# Side-chain replacements in a minibinder against nucleotide reductase subunit C

The target is nucleotide reductase subunit C, or possibly one domain of it.

Target sequence: MSKLIQNELDELLTEEPWSDELPDTFEVFVSGDWTDEGKFESKSDVVKHLPSGRFFMASFSRYGDHWQGYETSYEGSHEVTPKLVKRIVYVGVKS

Starting binder sequence: QEILILRIIFELEFNPGEEPIDPEPIIFKKDQEVEFSDNMKNPRFEKIDDNTGYLEGEVYSEKYGLTLPFRFPYRIIQ

Here is the predicted structure of the unmutated complex.
């Protein structure tokens, strides 16, 4: 099941490498920011496949600059799961 | 004299795989004042013995529209 959904997502994003252009069966759950990697920039989005409730992380890269324009490529996806992580903070308060 | 308040903050991450995580216990000092974030629902203590147990509950992430259960070990020290 997950592989079938991933293959569909990969086909769609290979043709149109923008998560917000996906059909209504997918929702952009988290839109990542472009991060400078030196020779290129990278971005990861989390998309939800609404019929199954499964989440996938889609990865993109782009080359260029604002003068010449960017060319965006799809780098692939993998299934992810939402998880809670706790962080403990101790706060001093005078009594 | 200063009083320390333990604040528990939850963050949502999206990770591949299902590798078991051995969570580090929450350390309470005896009579420790604890502050739970507003998005924590139904916090409950499951006592194992006088000094150990689990803190359970649900966390609602407004940013992501998700409610997730949690169960973290705790330990009470002097």
């Amino acid at each position: 099941m997950s592989k079938l959904i991933q293959n569909e997502l990969d086909e769609l994003l290979t043709e149109e490498p923008w998560s917000d252009e996906l059909p209504d069966t997918f929702e952009v759950f988290v839109s990542g920011d472009w991060t400078d990697e030196g020779k290129f920039e990278s971005k990861s989005d989390v998309v939800k496949h609404l019929p199954s409730g499964r989440f996938f992380m889609a990865s993109f890269s782009r080359y260029g600059d604002h003068w010449q324009g960017y060319e965006t490529s799809y780098e692939g996806s993998h299934e992810v799961t939402p998880k809670l992580v706790k962080r403990i903070v101790y706060v001093g308060v005078k009594s | 004299q200063e009083i320390l308040i333990l604040r528990i903050i939850f963050e949502l991450e999206f990770n591949p795989g299902e590798e078991p995580i051995d969570p580090e216990p929450i350390i309470f000092k005896k009579d420790q004042e604890v502050e739970f974030s507003d998005n924590m629902k139904n916090p409950r203590f499951e006592k194992i013995d006088d000094n150990t147990g689990y803190l359970e509950g649900e966390v609602y992430s407004e940013k992501y529209g998700l409610t997730l259960p949690f169960r973290f070990p705790y330990r009470i020290i002097q």

All structures and changes in binding described here are computed predictions, not laboratory measurements.

1. The L6M+P69V variant shows better predicted binding than the starting design and becomes the incumbent. Position 6 lies in the binder's first strand, which pairs through backbone hydrogen bonds with a long strand of the target. Met6 rests against target Ile88 and Tyr90, as leucine did, and its flexible, nonpolar chain plausibly suits them. In strand 6, Val69 gives up proline's glancing contact with target Leu84. Binder Ile8, Ile26 and Ile27 also lose contacts around target Ile88 and Tyr90. The contacts therefore do not explain the gain, and neither replacement can be credited alone.

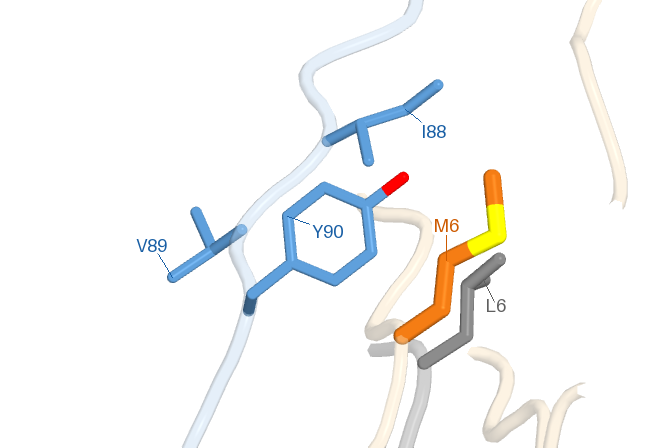
L6M beside target Ile88, Val89 and Tyr90, with the old side chain in gray, the new one in orange and target residues in blue. These views use one predicted model apiece and draw its polar contacts as dashes; the text counts only contacts that most of the models share.

2. The I9E variant brings neither gain nor loss in predicted binding, and the incumbent stays. Glu9, in the first strand, keeps isoleucine's backbone hydrogen bond to target Arg87 and adds a salt bridge to it, while binder Leu12 loses contact with target Lys83. The charges are complementary, but an exposed ion pair may earn little more than it costs in displaced water.

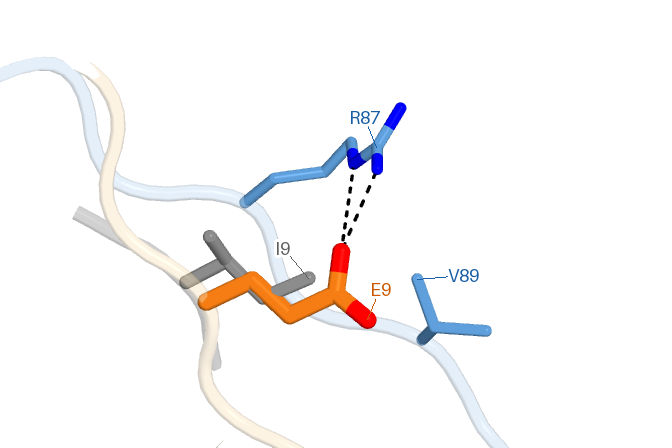
I9E with target Arg87 and Val89.

3. L12E+P20Y is expected to weaken the complex greatly and is set aside. In the incumbent, Leu12 of the first strand lies against target Pro82 and Lys83, whereas Pro20, in a loop, only grazes that lysine. The variant has no reliable bound arrangement, so its contacts cannot be read. A carboxylate may be poorly accommodated beside the proline ring, or the loop may need its own rigid proline; the two effects are not separated.

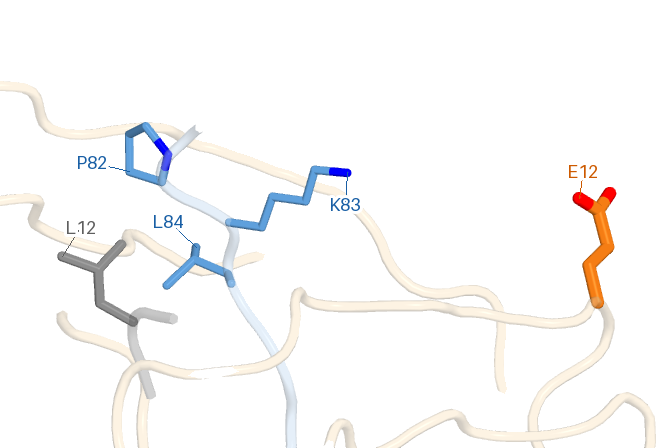
L12E, overlaid on the incumbent's pose, with target Pro82, Lys83 and Leu84.

4. The L66M variant shows unchanged predicted binding and is not retained. From strand 6, Leu66 reaches both Phe29 and Pro82 of the target, while methionine reaches only Phe29. This part of the interface appears to accept either nonpolar side chain, even without the proline contact.

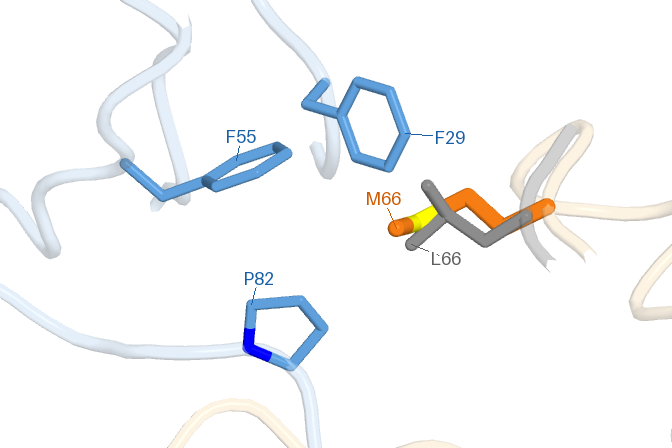
L66M with target Phe29, Phe55 and Pro82.

5. The R7Q+F14R+E19Y variant is predicted to bind far worse and is dropped. No dependable model of its complex emerges. In the incumbent, Arg7 pairs with the backbone of target Val89 and leans on Val91, and the loop residue Glu19 scarcely reaches target Lys83. Phe14, late in the first strand, nestles among target Phe29, Val30, Val46, Phe55, Val80 and Pro82. Putting a charged arginine into that hydrophobic pocket is the likeliest cause, although it is not tested alone.

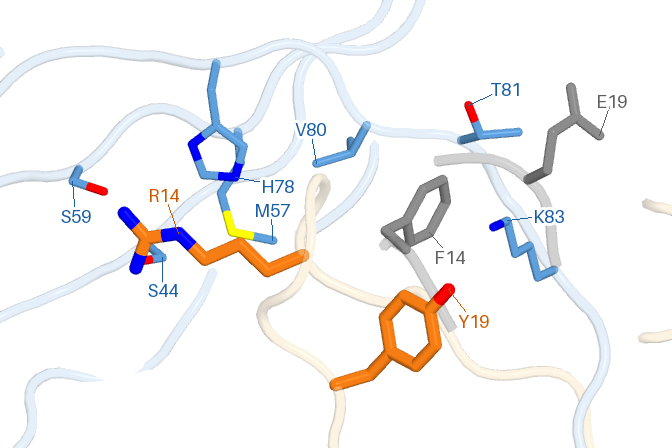
F14R and E19Y, overlaid on the incumbent's pose, with target residues including Met57, His78, Val80, Thr81 and Lys83.

6. E2S+M6R+N15D is expected to leave the complex much weaker, and the incumbent stands. All three positions belong to the first strand: Glu2 touches target Gly92, Met6 covers target Ile88 and Tyr90, and Asn15 shares a backbone hydrogen bond with target Thr81. The variant cannot be placed on the target with any certainty. Arginine seems a poor match for the largely nonpolar surface under position 6, but the other replacements may contribute.

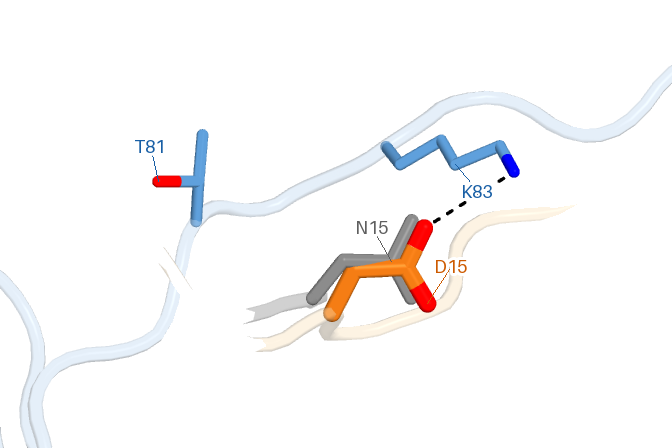
N15D with target Thr81 and Lys83.

7. The E24I+I26L variant shows about the same predicted binding and is not carried forward. In the loop before strand 2, Ile24 loses the hydrogen bond, made through backbone, that joined Glu24 to target Lys86. Within that strand, Leu26 lies along the same lysine as isoleucine did. Binder Phe10 gains target Leu84, and binder Leu12 loses target Lys83. The bond at position 24 seems dispensable, or its loss is offset.

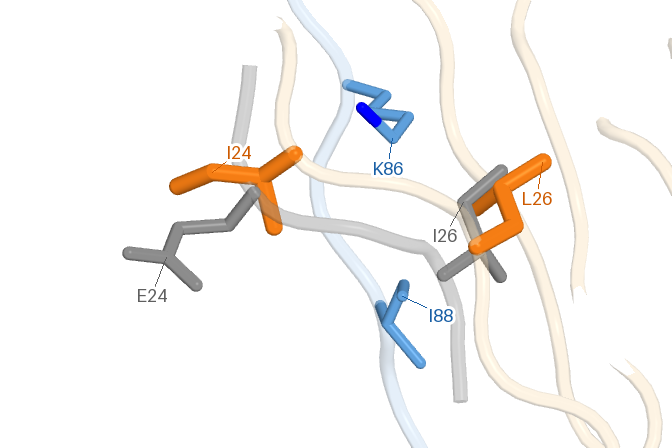
I26L and E24I with target Lys86 and Ile88.

8. The I3F+N15D variant is predicted to bind no better and no worse, so the incumbent remains. Phe3 preserves the backbone pairing with target Val93 but loses isoleucine's contact with target Ser95. Asp15 preserves the pairing with target Thr81 and adds close contact and a salt bridge with target Lys83, which binder Leu12 no longer touches. Aspartate is thus tolerated here, which points toward the replacements at positions 2 and 6 as the trouble in variant 6.

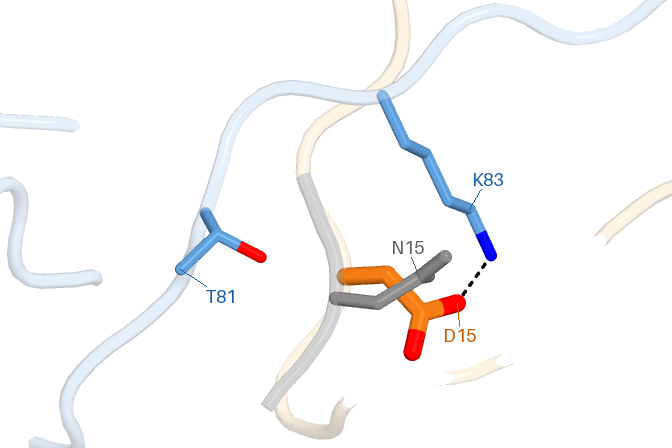
N15D with target Thr81 and Lys83.

9. I9Y+F14M is expected to leave the strength of the complex unchanged and is not adopted. Tyr9 keeps the backbone bond to target Arg87 and spreads over Arg87 and Val89. Met14 still meets target Phe29, Phe55, Val80 and Pro82, but no longer Val30 or Val46. Contact with target Leu84 is gained by binder Phe10 and lost by Leu68. The pocket appears to accept a slimmer hydrophobic residue, though tyrosine's added contacts could mask a cost.

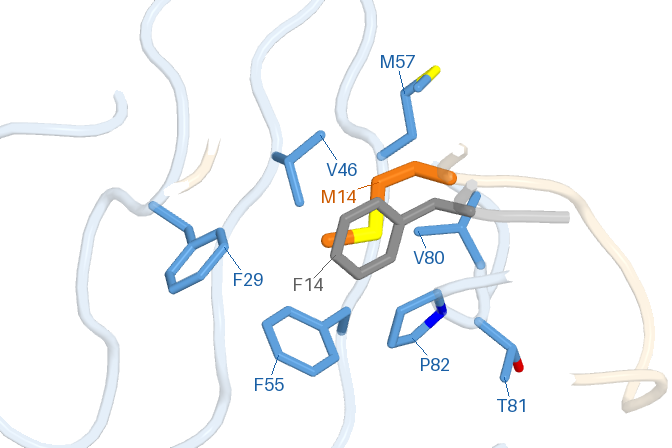
F14M with target Phe29, Val46, Phe55, Met57, Val80, Thr81 and Pro82.

10. The I5M+E24F variant shows no real change in predicted binding, and the incumbent is kept. Like isoleucine, Met5 pairs with the backbone of target Val91 and rests on Val93. Phe24 retains the backbone-mediated bond to target Lys86, and binder Asp22 gains a salt bridge to that lysine. Backbone bonds can survive very different side chains, which may explain the small effect.

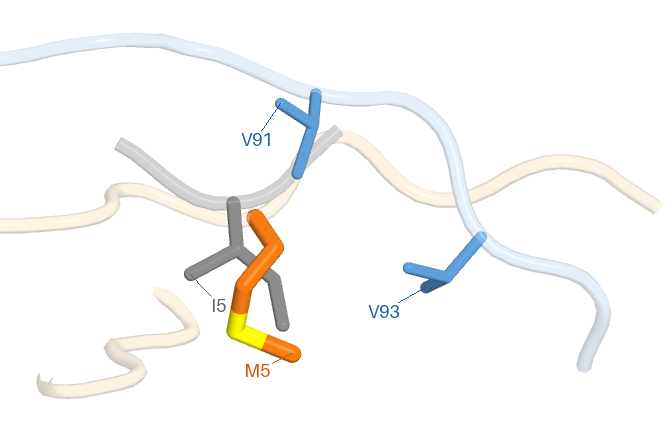
I5M with target Val91 and Val93.

11. The N15L variant is predicted to bind the target better and becomes the incumbent. Leu15 maintains the backbone hydrogen bond with target Thr81 and now lies against target Lys83, while binder Leu12 loses its contact with that lysine. As the only replacement, it earns the credit. Lysine carries its charge at the end of a hydrocarbon stem, which leucine plausibly covers well. Leucine also suits a strand better than asparagine does. Aspartate reached the same lysine in variant 8, alongside another replacement, without a net gain.

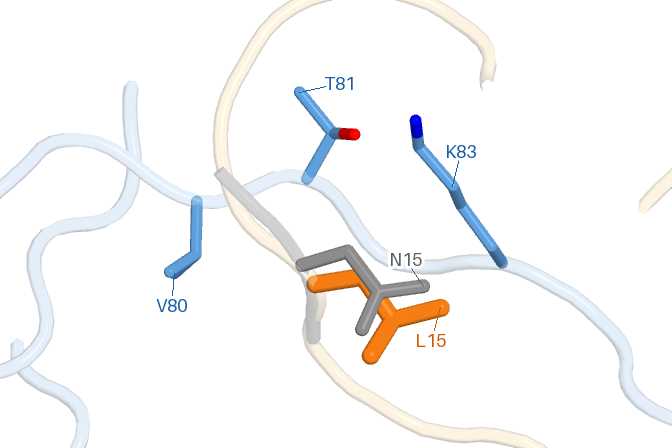
N15L with target Val80, Thr81 and Lys83.

12. R7L+I9D+E19Y is expected to neither strengthen nor weaken the complex and is passed over. Leu7 and Asp9 keep their backbone bonds to target Val89 and Arg87, respectively. Position 9 no longer leans on the arginine, although binder Glu11 now does, and Tyr19 gains a backbone-mediated bond to target Lys83. Since Tyr19 and the loss of Arg7 are both tolerated here, suspicion for variant 5 falls more firmly on F14R.

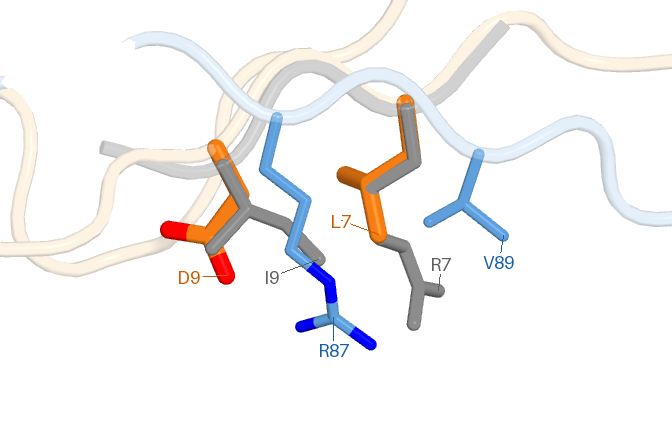
I9D and R7L with target Arg87 and Val89.

13. The L12M+G17K variant shows better predicted binding and is the new incumbent. Met12 keeps leucine's contact with target Pro82 and extends to Leu84, a natural partner for a long nonpolar chain. In the loop after the first strand, Lys17 keeps glycine's backbone pairing with target Glu79 and forms a salt bridge to it. It also lies against target Glu79 and Thr81, although glycine's hydrogen bond to Thr81 is lost and the like charge of target Arg54 is close. Either replacement, or both, could account for the gain.

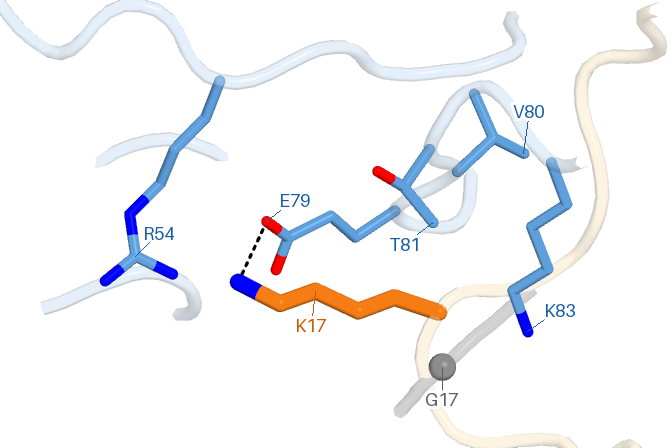
G17K with target Arg54, Glu79, Val80, Thr81 and Lys83.

14. The I8E+K17Y+I26Y variant is predicted to bind much worse and is discarded. Glu8, like isoleucine, only brushes target Arg87. Tyr17 keeps the backbone pairing and spreads over target Glu79, Val80 and Thr81, but gives up the salt bridge. Tyr26 adds target Ile88 to its contact with Lys86, and binder Glu2 loses target Gly92. The lost ion pair may matter, or Glu8 may unsettle the binder's own strand; the contacts alone hardly explain so large a fall.

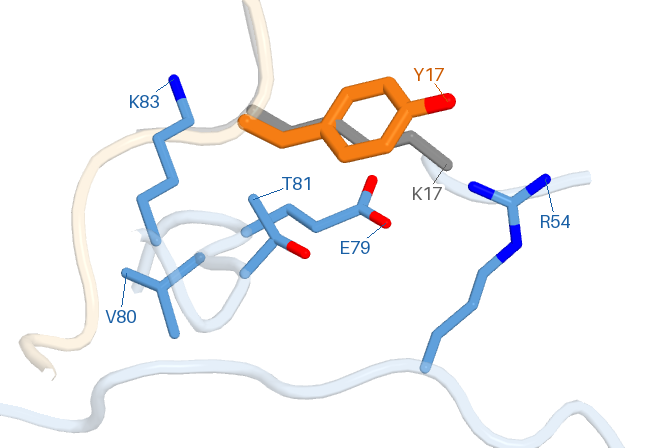
K17Y with target Arg54, Glu79, Val80, Thr81 and Lys83.

15. L15M+I26G+L66V is expected to weaken the complex severely and is rejected. Met15 reproduces leucine's contacts with target Thr81 and Lys83. Gly26 loses target Lys86, and the shorter Val66 keeps target Phe29 but not Pro82. Binder Met12 comes away from target Pro82 and Leu84, and Phe14 from Thr81, while binder Phe70 and Phe72 make new contacts. Loss of the proline contact at position 66 was harmless in variant 4, so a broader rearrangement seems responsible, perhaps because glycine destabilizes strand 2.

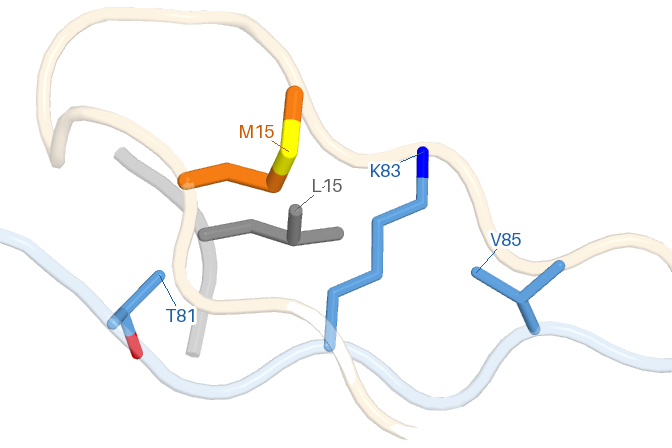
L15M with target Thr81, Lys83 and Val85.

16. The I9E variant, now made on the current incumbent, shows unchanged predicted binding and is not kept. As in variant 2, glutamate retains the backbone bond to target Arg87 and adds a salt bridge. No contact is lost elsewhere this time, which strengthens the inference that this ion pair adds little by itself.

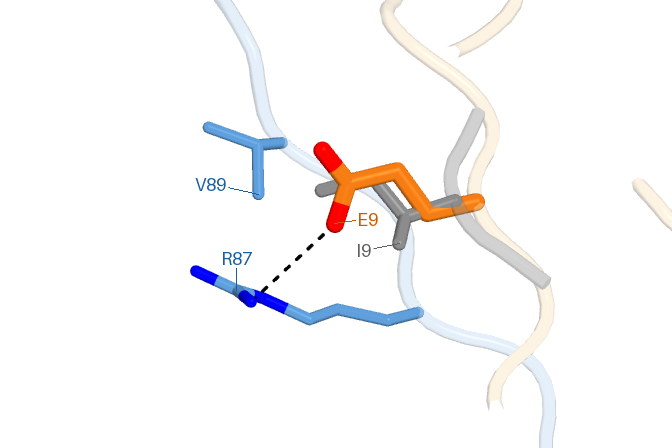
I9E with target Arg87 and Val89.

17. The I9E+F10V+V69P variant is predicted to bind better and replaces the incumbent. Glu9 forms its salt bridge with target Arg87, while binder Glu11 loses its own. Val10, a β-branched residue well suited to a strand, touches target Leu84 as well as the Lys86 that phenylalanine met. The restored Pro69 grazes target Leu84, and binder Phe72 regains target Lys86. Because I9E alone is neutral, the gain presumably needs F10V, V69P or some combination of the three.

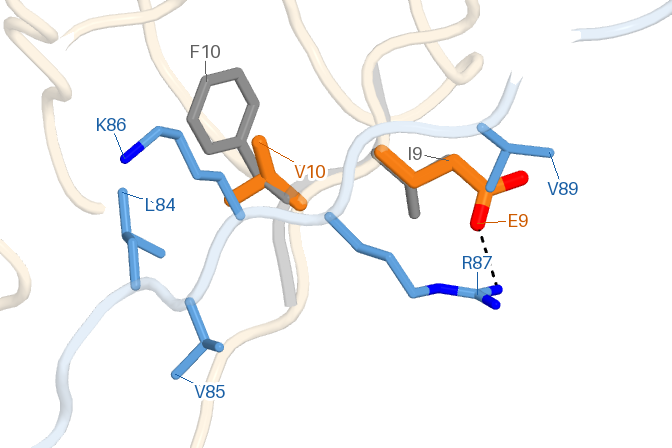
I9E and F10V with target Leu84, Val85, Lys86, Arg87 and Val89.

18. L4P is expected to leave the complex about as strong as before and is not adopted. Leu4 makes only slight contact with target Val91 and Gly92, and proline similarly skims these and Tyr90. Lacking an amide hydrogen, proline tends to interrupt strands. Here binder Gln1 and Ile3 lose their backbone bonds to target Ser95 and Val93, and Ile5 no longer rests on Val93. This end of the pairing apparently can fray at little cost.

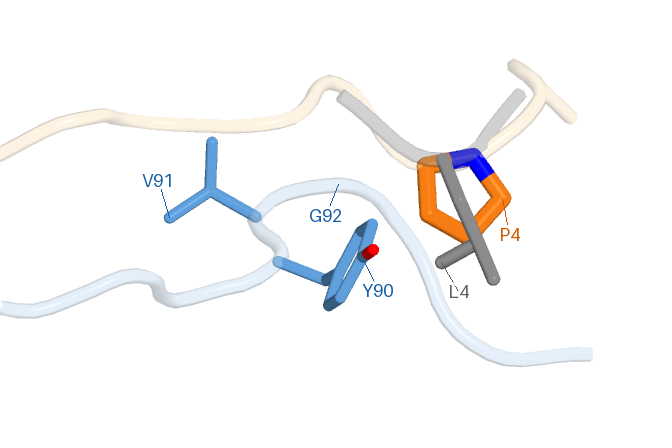
L4P with target Tyr90, Val91 and Gly92.

The best design overall is variant 17, which differs from the start by L6M+I9E+F10V+L12M+N15L+G17K, position 69 having returned to proline. Its modelled interface is confident, and it is predicted to bind far better than the starting design.

Final binder sequence: QEILIMRIEVEMEFLPKEEPIDPEPIIFKKDQEVEFSDNMKNPRFEKIDDNTGYLEGEVYSEKYGLTLPFRFPYRIIQ

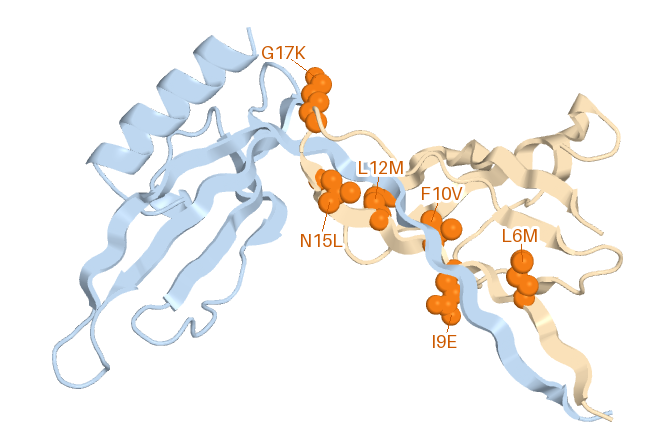
The whole final complex, with the target in pale blue, the binder in pale orange and side chains that differ from the start as orange spheres.

For this target, the predictions favor a long binder strand whose odd-numbered residues pair with the target's backbone from Glu79 to Ser95, although the end near Ser95 seems expendable. Nonpolar side chains appear to carry the rest of the interface. Binder position 14 suits phenylalanine, or possibly methionine, in the pocket around target Phe29, Phe55, Val80 and Pro82. The best-supported single choice is leucine at 15, against target Lys83. Methionine at 6 over target Ile88 and Tyr90, valine at 10 by target Leu84 and Lys86, and methionine at 12 by target Pro82 and Leu84 each arrive with other replacements in improved variants. So does lysine at 17, opposite target Glu79. Leucine or isoleucine at 26 and leucine or methionine at 66 serve about equally.

The predictions disfavor charged residues at binder positions 6, 12 and 14, glycine at 26, and the combination of Glu8, Tyr17 and Tyr26, though all these warnings come from multiple replacements. Position 9 is permissive, and a salt bridge from there to target Arg87 brings no predicted gain on its own.